# A minibinder against Pelagibacterium AMP nucleosidase

This site on AMP nucleosidase from Pelagibacterium posed the problem of covering a largely nonpolar surface with few charged groups to orient a partner. Its helices presented aromatic rings among valines and alanines, bordered by glycine-rich loops.

Target sequence: MAKLSAVAVFADTGVTAHQALYRQAGATIARNNAHLHCIARNGQWPRTLVESALASGGRVTVATGPVARRLDVPQGVEIIAEDTEAAAAARIVEAGQVVIGLPGGIDTVAALYSAWVAAGGAQSARPVGLLNQGRAYEVVKGFAGDVAAVGRGNIDGFIQISETFDDLWNRLMRLV

Starting binder, 64 residues: MSRKSREERAREFAALLRRVKRDFLARVEELYAENPGKVSRRELYRRFGEALLRFVEGLREINR

Computed backbone of the complex, before any changes:
Amino acid sequence: MAKLSAVAVFADTGVTAHQALYRQAGATIARNNAHLHCIARNGQWPRTLVESALASGGRVTVATGPVARRLDVPQGVEIIAEDTEAAAAARIVEAGQVVIGLPGGIDTVAALYSAWVAAGGAQSARPVGLLNQGRAYEVVKGFAGDVAAVGRGNIDGFIQISETFDDLWNRLMRLV
Amino acid sequence: MSRKSREERAREFAALLRRVKRDFLARVEELYAENPGKVSRRELYRRFGEALLRFVEGLREINR
Repeated sequence: MAKLSAVAVFADTGVTAHQALYRQAGATIARNNAHLHCIARNGQWPRTLVESALASGGRVTVATGPVARRLDVPQGVEIIAEDTEAAAAARIVEAGQVVIGLPGGIDTVAALYSAWVAAGGAQSARPVGLLNQGRAYEVVKGFAGDVAAVGRGNIDGFIQISETFDDLWNRLMRLV
Repeated sequence: MSRKSREERAREFAALLRRVKRDFLARVEELYAENPGKVSRRELYRRFGEALLRFVEGLREINR
């Protein structure tokens, strides 16, 4: 049985430029029987990721801040409304055993880093997995290396950076 | 108002990255100087996230 039963994923809303990668991620999460938690931003939800997970039989929850109209999500997707987008992001981080960042646009990574800051001061420490395909998170890799180089604060237990989603998934499973 | 050239944006990106990394490492050094042997992994994790967010905010300014 997979040990990873719930994941928080930060991903492009709508249809991403990273179609094949997002489809692989959604399918892998679903096939491992993990509950996918993600967020909507500005009334748009992660269509590519969500549709892929559903196509593989996965359970999906979308958390959202205020919206002008109800999100048009597929049948069976749970919607959780929060007072702000930041609260929605905090909700999925709390629900997941890990936090996953997929390659995405600047708004996707900003949401991830904002949630990271909010969670980093809390008592619970969720491992963070970053899919660095196409060097999407190379800056994080550089900062992590700088901390290691000064010999203080080894963060390997909380931040995993992988070039493929399968490798990332396996690394995160070992940490929960 | 004219748009920035591709070369100008590249210089701004490099300068931003250097500044954020320098400030981050300086903050890490301050934390260890102020709290010898007491800096928690969670505190470093938080400061790491703050540096990344500052970097993203700077990228928005360069591109907007």

The binder began with two helices against the site. Helix 1 gathered around target F143, with binder K21 forming a salt bridge to target D146. Helix 2 laid Y45, F48, L52, L53 and V56 across a surface that included target Y113, W116, F143 and F158, while binder R60 paired with target D107.

All structures and binding effects were computational predictions, with nothing measured experimentally. Each design was made from the running best and compared with it.

Design 1. What E to A at position 50 produced was far weaker predicted binding. Binder E50, in helix 2, had rested against target V117, and the alanine variant could not be placed reliably on the target. Glutamate offers a short hydrocarbon stretch ending in a charge, and alanine lacks both the reach and the charge, so either loss may have mattered. The starting design remained the running best.

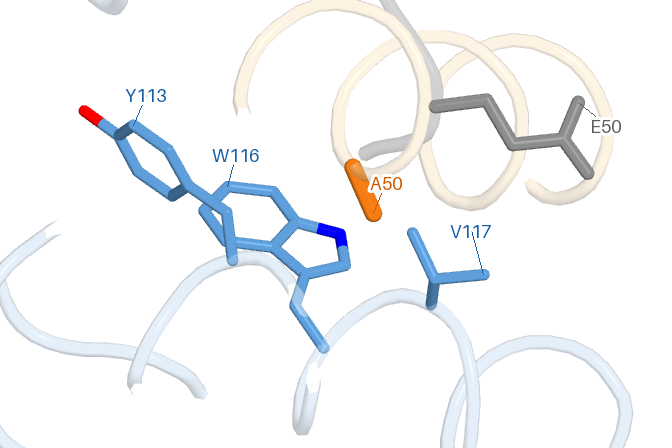
E to A at position 50, overlaid on the earlier pose, with the old side chain in gray, the new one in orange and target Y113, W116 and V117 in blue. Dashes in these pictures mark polar contacts in a single prediction; the discussion ignores those that don't recur across predictions.

Design 2. For the variant with F to N at position 55 and V to I at position 56, expected binding was far weaker than the running best's. In helix 2, F55 had covered target V139, and V56 had met target I106, A110 and Y113. No dependable arrangement emerged for the variant. A polar amide may have suited V139 poorly, or the larger isoleucine may have crowded its neighbours, but the two effects were not separated.

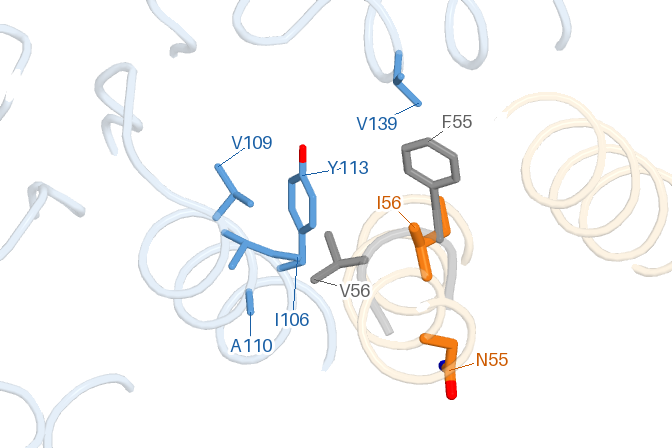
F to N at position 55 and V to I at position 56, overlaid on the earlier pose near target I106, A110, Y113 and V139.

Design 3. The G to N variant at position 49, assessed against the target, showed a large loss in predicted affinity. This helix 2 glycine had only grazed target Y113, W116 and V117, and with asparagine the binding mode became uncertain. A plausible cost was pushing an amide against nonpolar groups, where it would shed water without finding good hydrogen bonds.

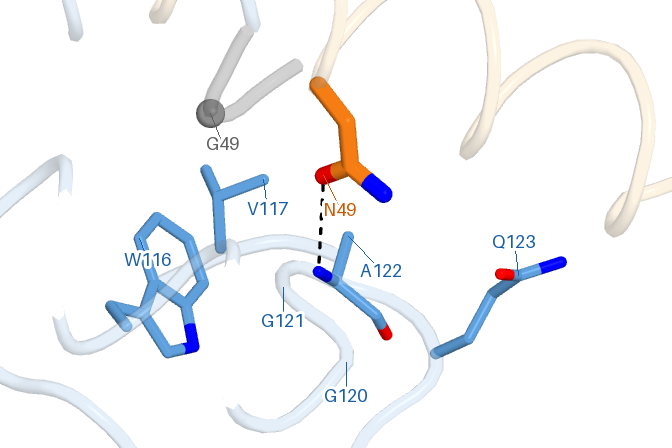
G to N at position 49, with target W116, V117 and G120 through Q123.

Design 4. With E to I at position 50, the binder ranked far below the running best in predicted binding. Isoleucine might have seemed a natural partner for target V117, which E50 had touched, yet it gave no convincing complex. That contact did not explain the result. Since alanine had also fared badly, the glutamate's charge or polarity may have counted for more than its packing.

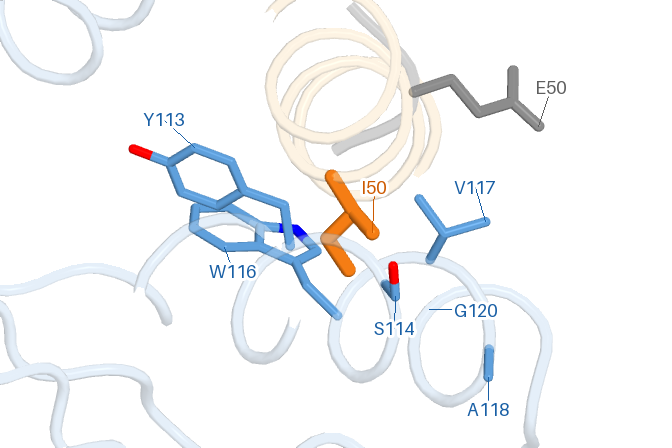
E to I at position 50, overlaid on the earlier pose near target Y113, S114, W116 and V117.

Design 5. Carrying Y to E at position 45 and L to W at position 59, the binder formed a far weaker modelled interaction than the running best. In helix 2, Y45 had lain against target W116, V128, F158 and I159, with a backbone hydrogen bond to W116, whereas L59 had scarcely reached target I106. The variant had no trustworthy placement. Putting a charge into the tyrosine's nonpolar surroundings seemed the likelier cause, although the bulky tryptophan could have contributed.

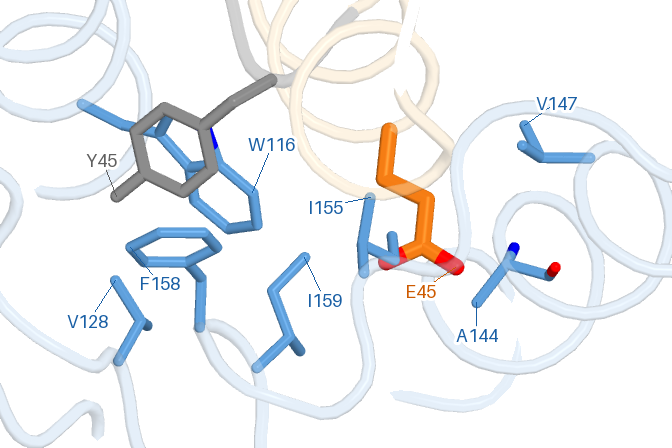
Y to E at position 45, overlaid on the earlier pose near target W116, V128, F158 and I159.

Design 6. What L to Q at position 53 and R to H at position 64 produced together was much weaker computed binding. Binder L53, in helix 2, had leaned on target Y113, while R64, at the end of the chain, had no lasting partner on the target. How the variant would sit was unresolved. Replacing a hydrocarbon cover on the aromatic ring with an amide offered a reasonable explanation, though neither mutation was tried alone.

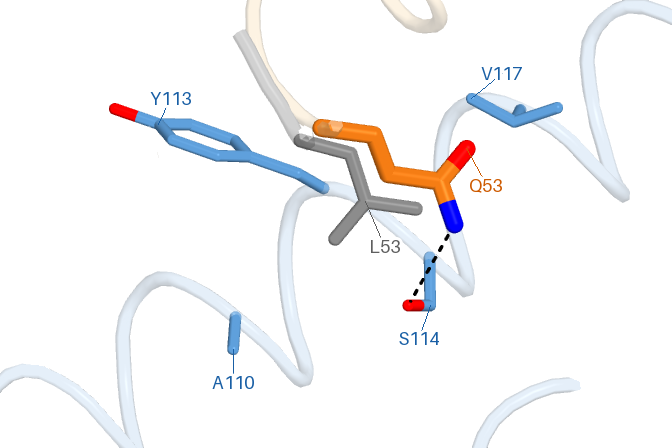
L to Q at position 53, with target A110, Y113, S114 and V117.

Design 7. For the G to P variant at position 49, binding was expected to be stronger than the running best's. Where glycine had made only glancing contact, proline pressed against target W116 and V117, and the binder shifted. Binder F13 reached target V139, and F48 added target V147 and F158. In exchange, binder L25, Y32 and R41 lost their packing against target D146, R152 and F158, respectively. Proline often disrupts a helix, but here its compact nonpolar ring apparently suited a spot where asparagine had not, and the repositioning may also have helped. This design became the running best.

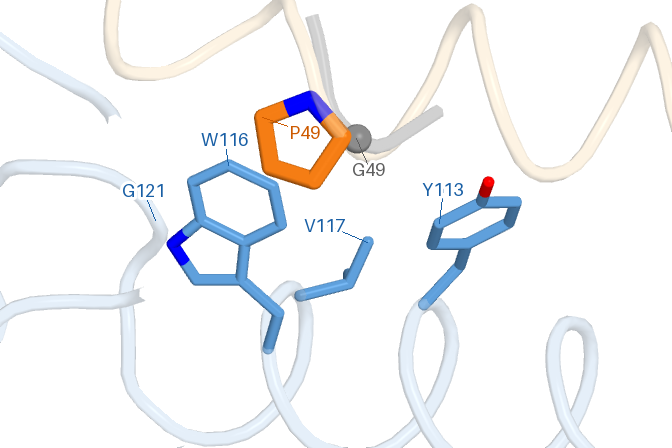
G to P at position 49, with target Y113, W116, V117 and G121.

Design 8. The Y to Q variant at position 45 showed a large loss in computed affinity. In the shifted arrangement, binder Y45 had lain against target V147, G157 and F158, and with glutamine no reliable complex was found. Glutamine can form hydrogen bonds but lacks a broad aromatic face, which suggested that the ring mattered even with its changed neighbours.

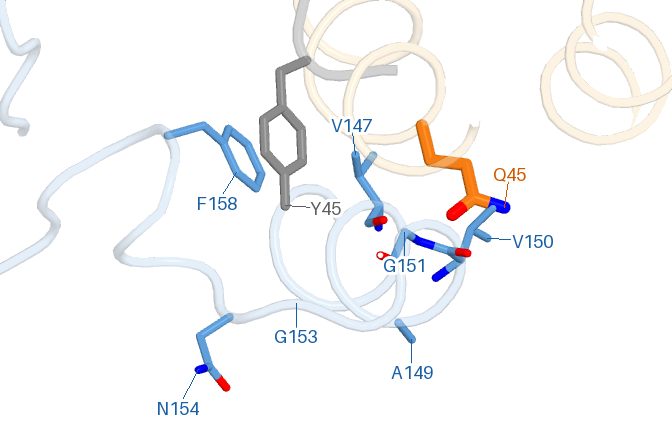
Y to Q at position 45, overlaid on the earlier pose near target V147, V150 and F158.

Design 9. With Y to V at position 45 and P to Y at position 49, the design was predicted to rank far below the running best as a binder. Its position on the target was poorly defined. Valine may have been too short to reach target V147 and F158 as Y45 had, while tyrosine may have overfilled the proline's place beside target W116 and V117. Either mutation, or both, could have been responsible.

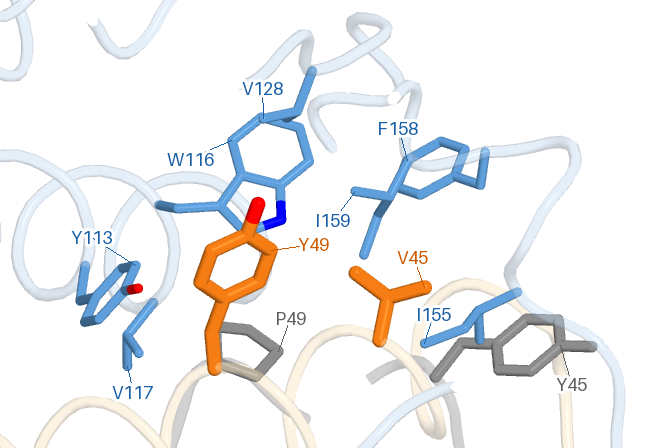
Y to V at position 45 and P to Y at position 49, with target Y113, W116, V117, F158 and I159.

Design 10. Carrying A to R at position 14 and L to F at position 25, the binder formed a stronger predicted interaction than the running best. Both positions lay in helix 1, and position 14 made no persistent target contact before or after. Binder L25 had touched only target V150, whereas F25 spread across F143, D146, V147 and V150. Elsewhere, binder V56 lost contact with target I106. Wider coverage by the flat ring was the likelier source of the gain, but a contribution from arginine was not excluded. Both mutations were carried forward with P49.

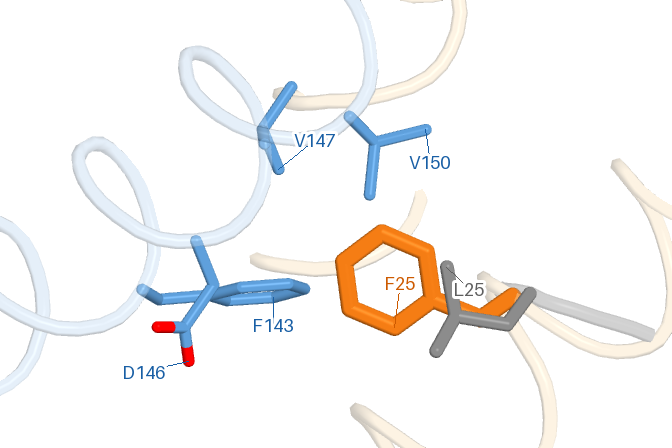
L to F at position 25, with target F143, D146, V147 and V150.

Design 11. What A to E at position 10 produced was essentially unaltered predicted binding. Neither residue at this helix 1 position engaged the target consistently, so the added charge probably stayed in water. The mutation was not kept.

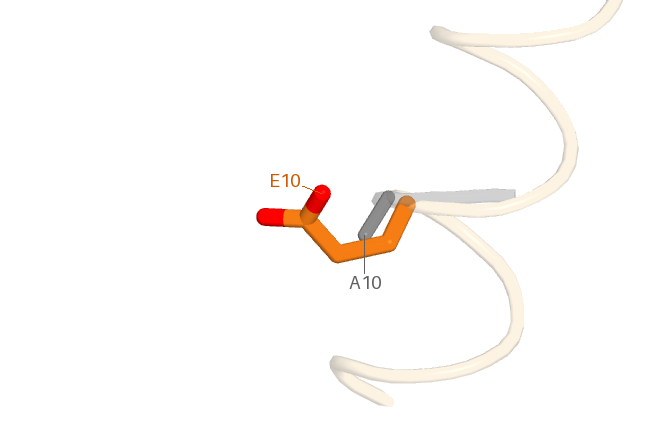
A to E at position 10, with no target residue close enough to be drawn.

Design 12. For the variant with L to Y at position 17 and R to E at position 47, expected binding was weaker than the running best's. In helix 1, Y17 kept the leucine's contact with target V139 and added F143, while position 47 in helix 2 had no regular target partner either way. Binder K21 gained packing against target D146, and binder V28 and E29 reached target R152, E29 through a salt bridge. However, binder F13 left target V139, and F24 and F25 both left target F143. The tyrosine may have displaced better aromatic packing than it supplied, though the charge reversal could also have hurt.

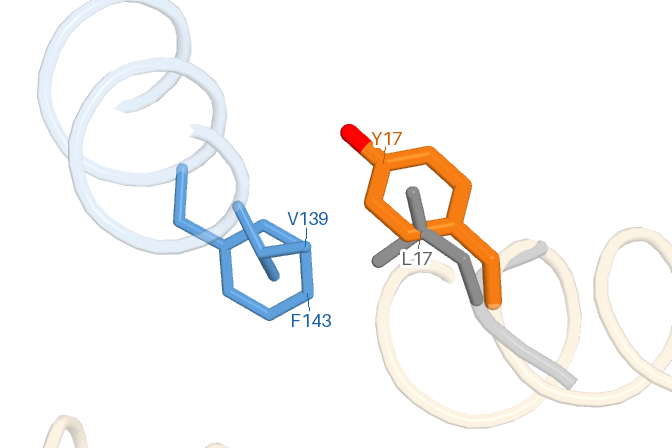
L to Y at position 17, with target V139 and F143.

Design 13. The variant combining Y to Q at position 45 with E to I at position 50 showed a large loss in modelled affinity. Binder Y45 had been against target V147 and F158, and E50 against target V117, but the double mutant found no well-defined seat. Each mutation had been damaging alone in an earlier background, and combining them in this one brought no rescue.

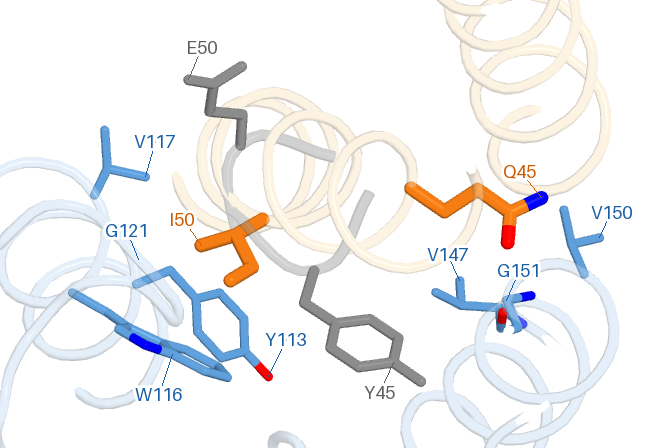
Y to Q at position 45 and E to I at position 50, overlaid on the earlier pose near target W116, V117, V147 and V150.

Design 14. With F to L at position 24 and F to M at position 48, the binder fell far below the running best in predicted affinity. From helix 1, F24 had covered target F143 and V147. From helix 2, F48 had shared those partners and also met target W116, V140, A144 and F158. Both replacements were hydrophobic, yet no credible complex resulted, suggesting that aromatic size and rigidity mattered at one or both positions.

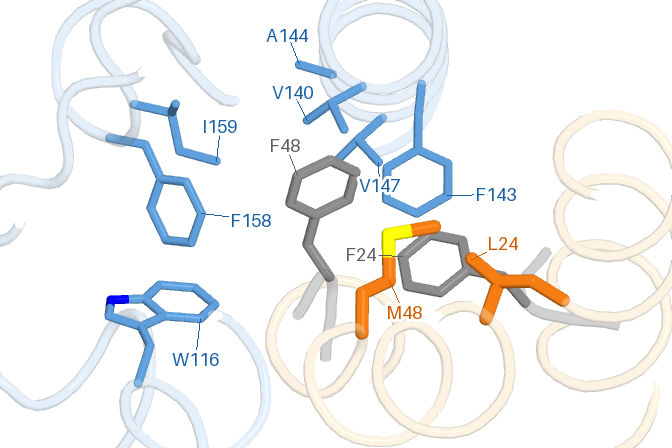
F to L at position 24 and F to M at position 48, with target W116, V140, F143, V147 and F158.

Design 15. Carrying Y to K at position 45 and L to F at position 53, the binder made a far weaker computed interaction than the running best. Its orientation was left in doubt. Lysine replaced the ring beside target V147 and F158 with a flexible, charged chain, and phenylalanine added bulk where L53 had met target Y113 and S114. The loss fitted the other results at position 45, so it said little about phenylalanine at 53.

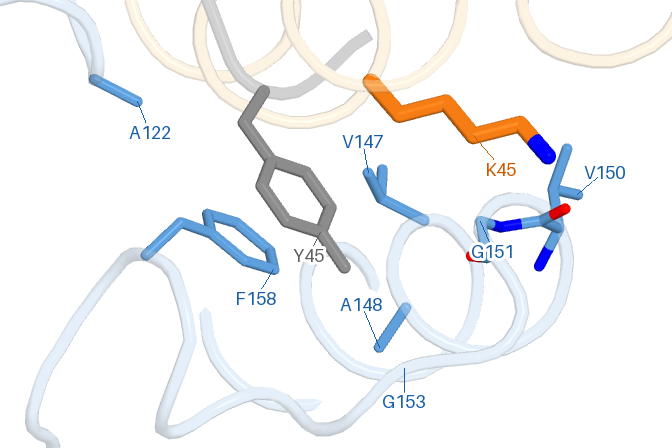
Y to K at position 45, overlaid on the earlier pose near target V147, V150 and F158.

Design 16. What E to I at position 50 produced, now alongside R14, F25 and P49, was far weaker predicted binding. Binder E50 had still been touching target V117, and again the variant could not be positioned with confidence. The preference for glutamate had thus survived the binder's shift, for reasons the contacts did not reveal.

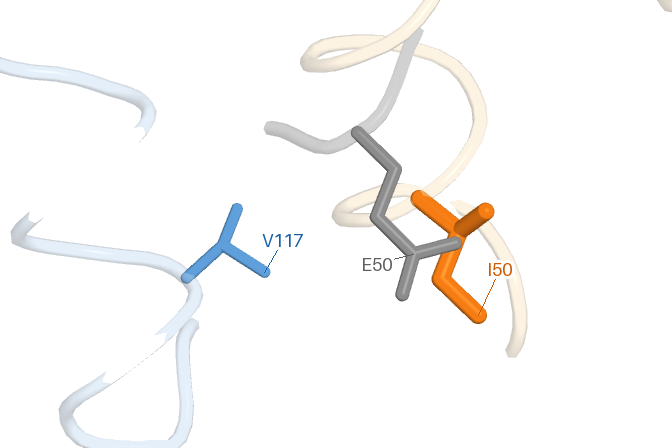
E to I at position 50, with target V117.

Design 17. For the Y to S variant at position 45, binding was expected to be far weaker than the running best's. Serine kept a hydroxyl but removed the ring that had lain against target V147 and F158, and no clear binding mode remained. As with glutamine, hydrogen-bonding ability seemed a poor substitute for aromatic surface.

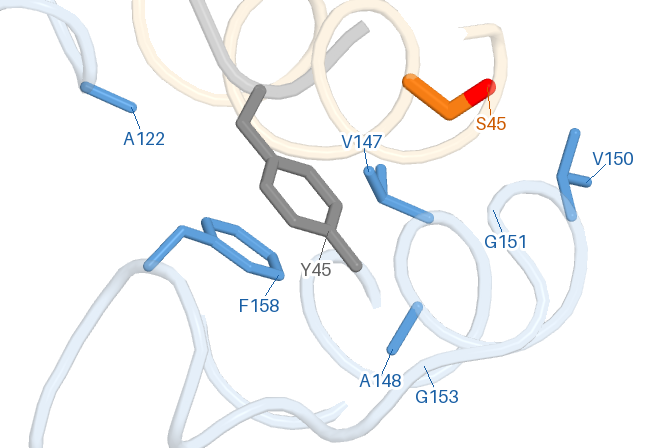
Y to S at position 45, overlaid on the earlier pose near target V147, V150 and F158.

The overall best was design 10, which carried A to R at position 14, L to F at position 25 and G to P at position 49. Its predicted binding was far better than the starting design's, and its interface was modelled with confidence.

Final sequence: MSRKSREERAREFRALLRRVKRDFFARVEELYAENPGKVSRRELYRRFPEALLRFVEGLREINR

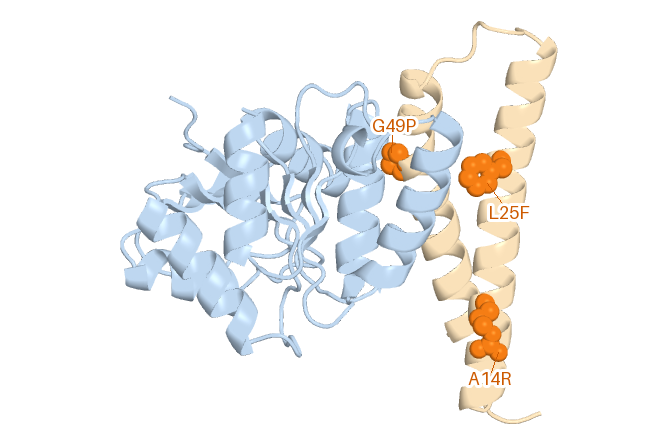
The whole final complex, with the target in pale blue, the binder in pale orange and the side chains that differ from the start as orange spheres.

The predictions favored broad aromatic coverage of target F143, V147 and F158, supplied by binder F24, F25, Y45 and F48. The evidence was most direct for Y45, since the phenylalanines were examined only in paired mutations. Beside target W116 and V117, they favored a compact proline at binder position 49 and glutamate at 50. Nonpolar binder residues F13, L17, L52, L53, F55 and V56 extended the interface over target Y113 and V139, while binder K21 and R60 formed salt bridges with target D146 and D107, though none of these was varied alone.

The clearest things to avoid, by these predictions, were polar replacements for the ring at binder position 45, asparagine at 49, and alanine or isoleucine at 50. Paired mutations also cautioned against amides at 53 and 55, and against giving up phenylalanine packing on target F143, even in exchange for a new salt bridge at the edge of the site.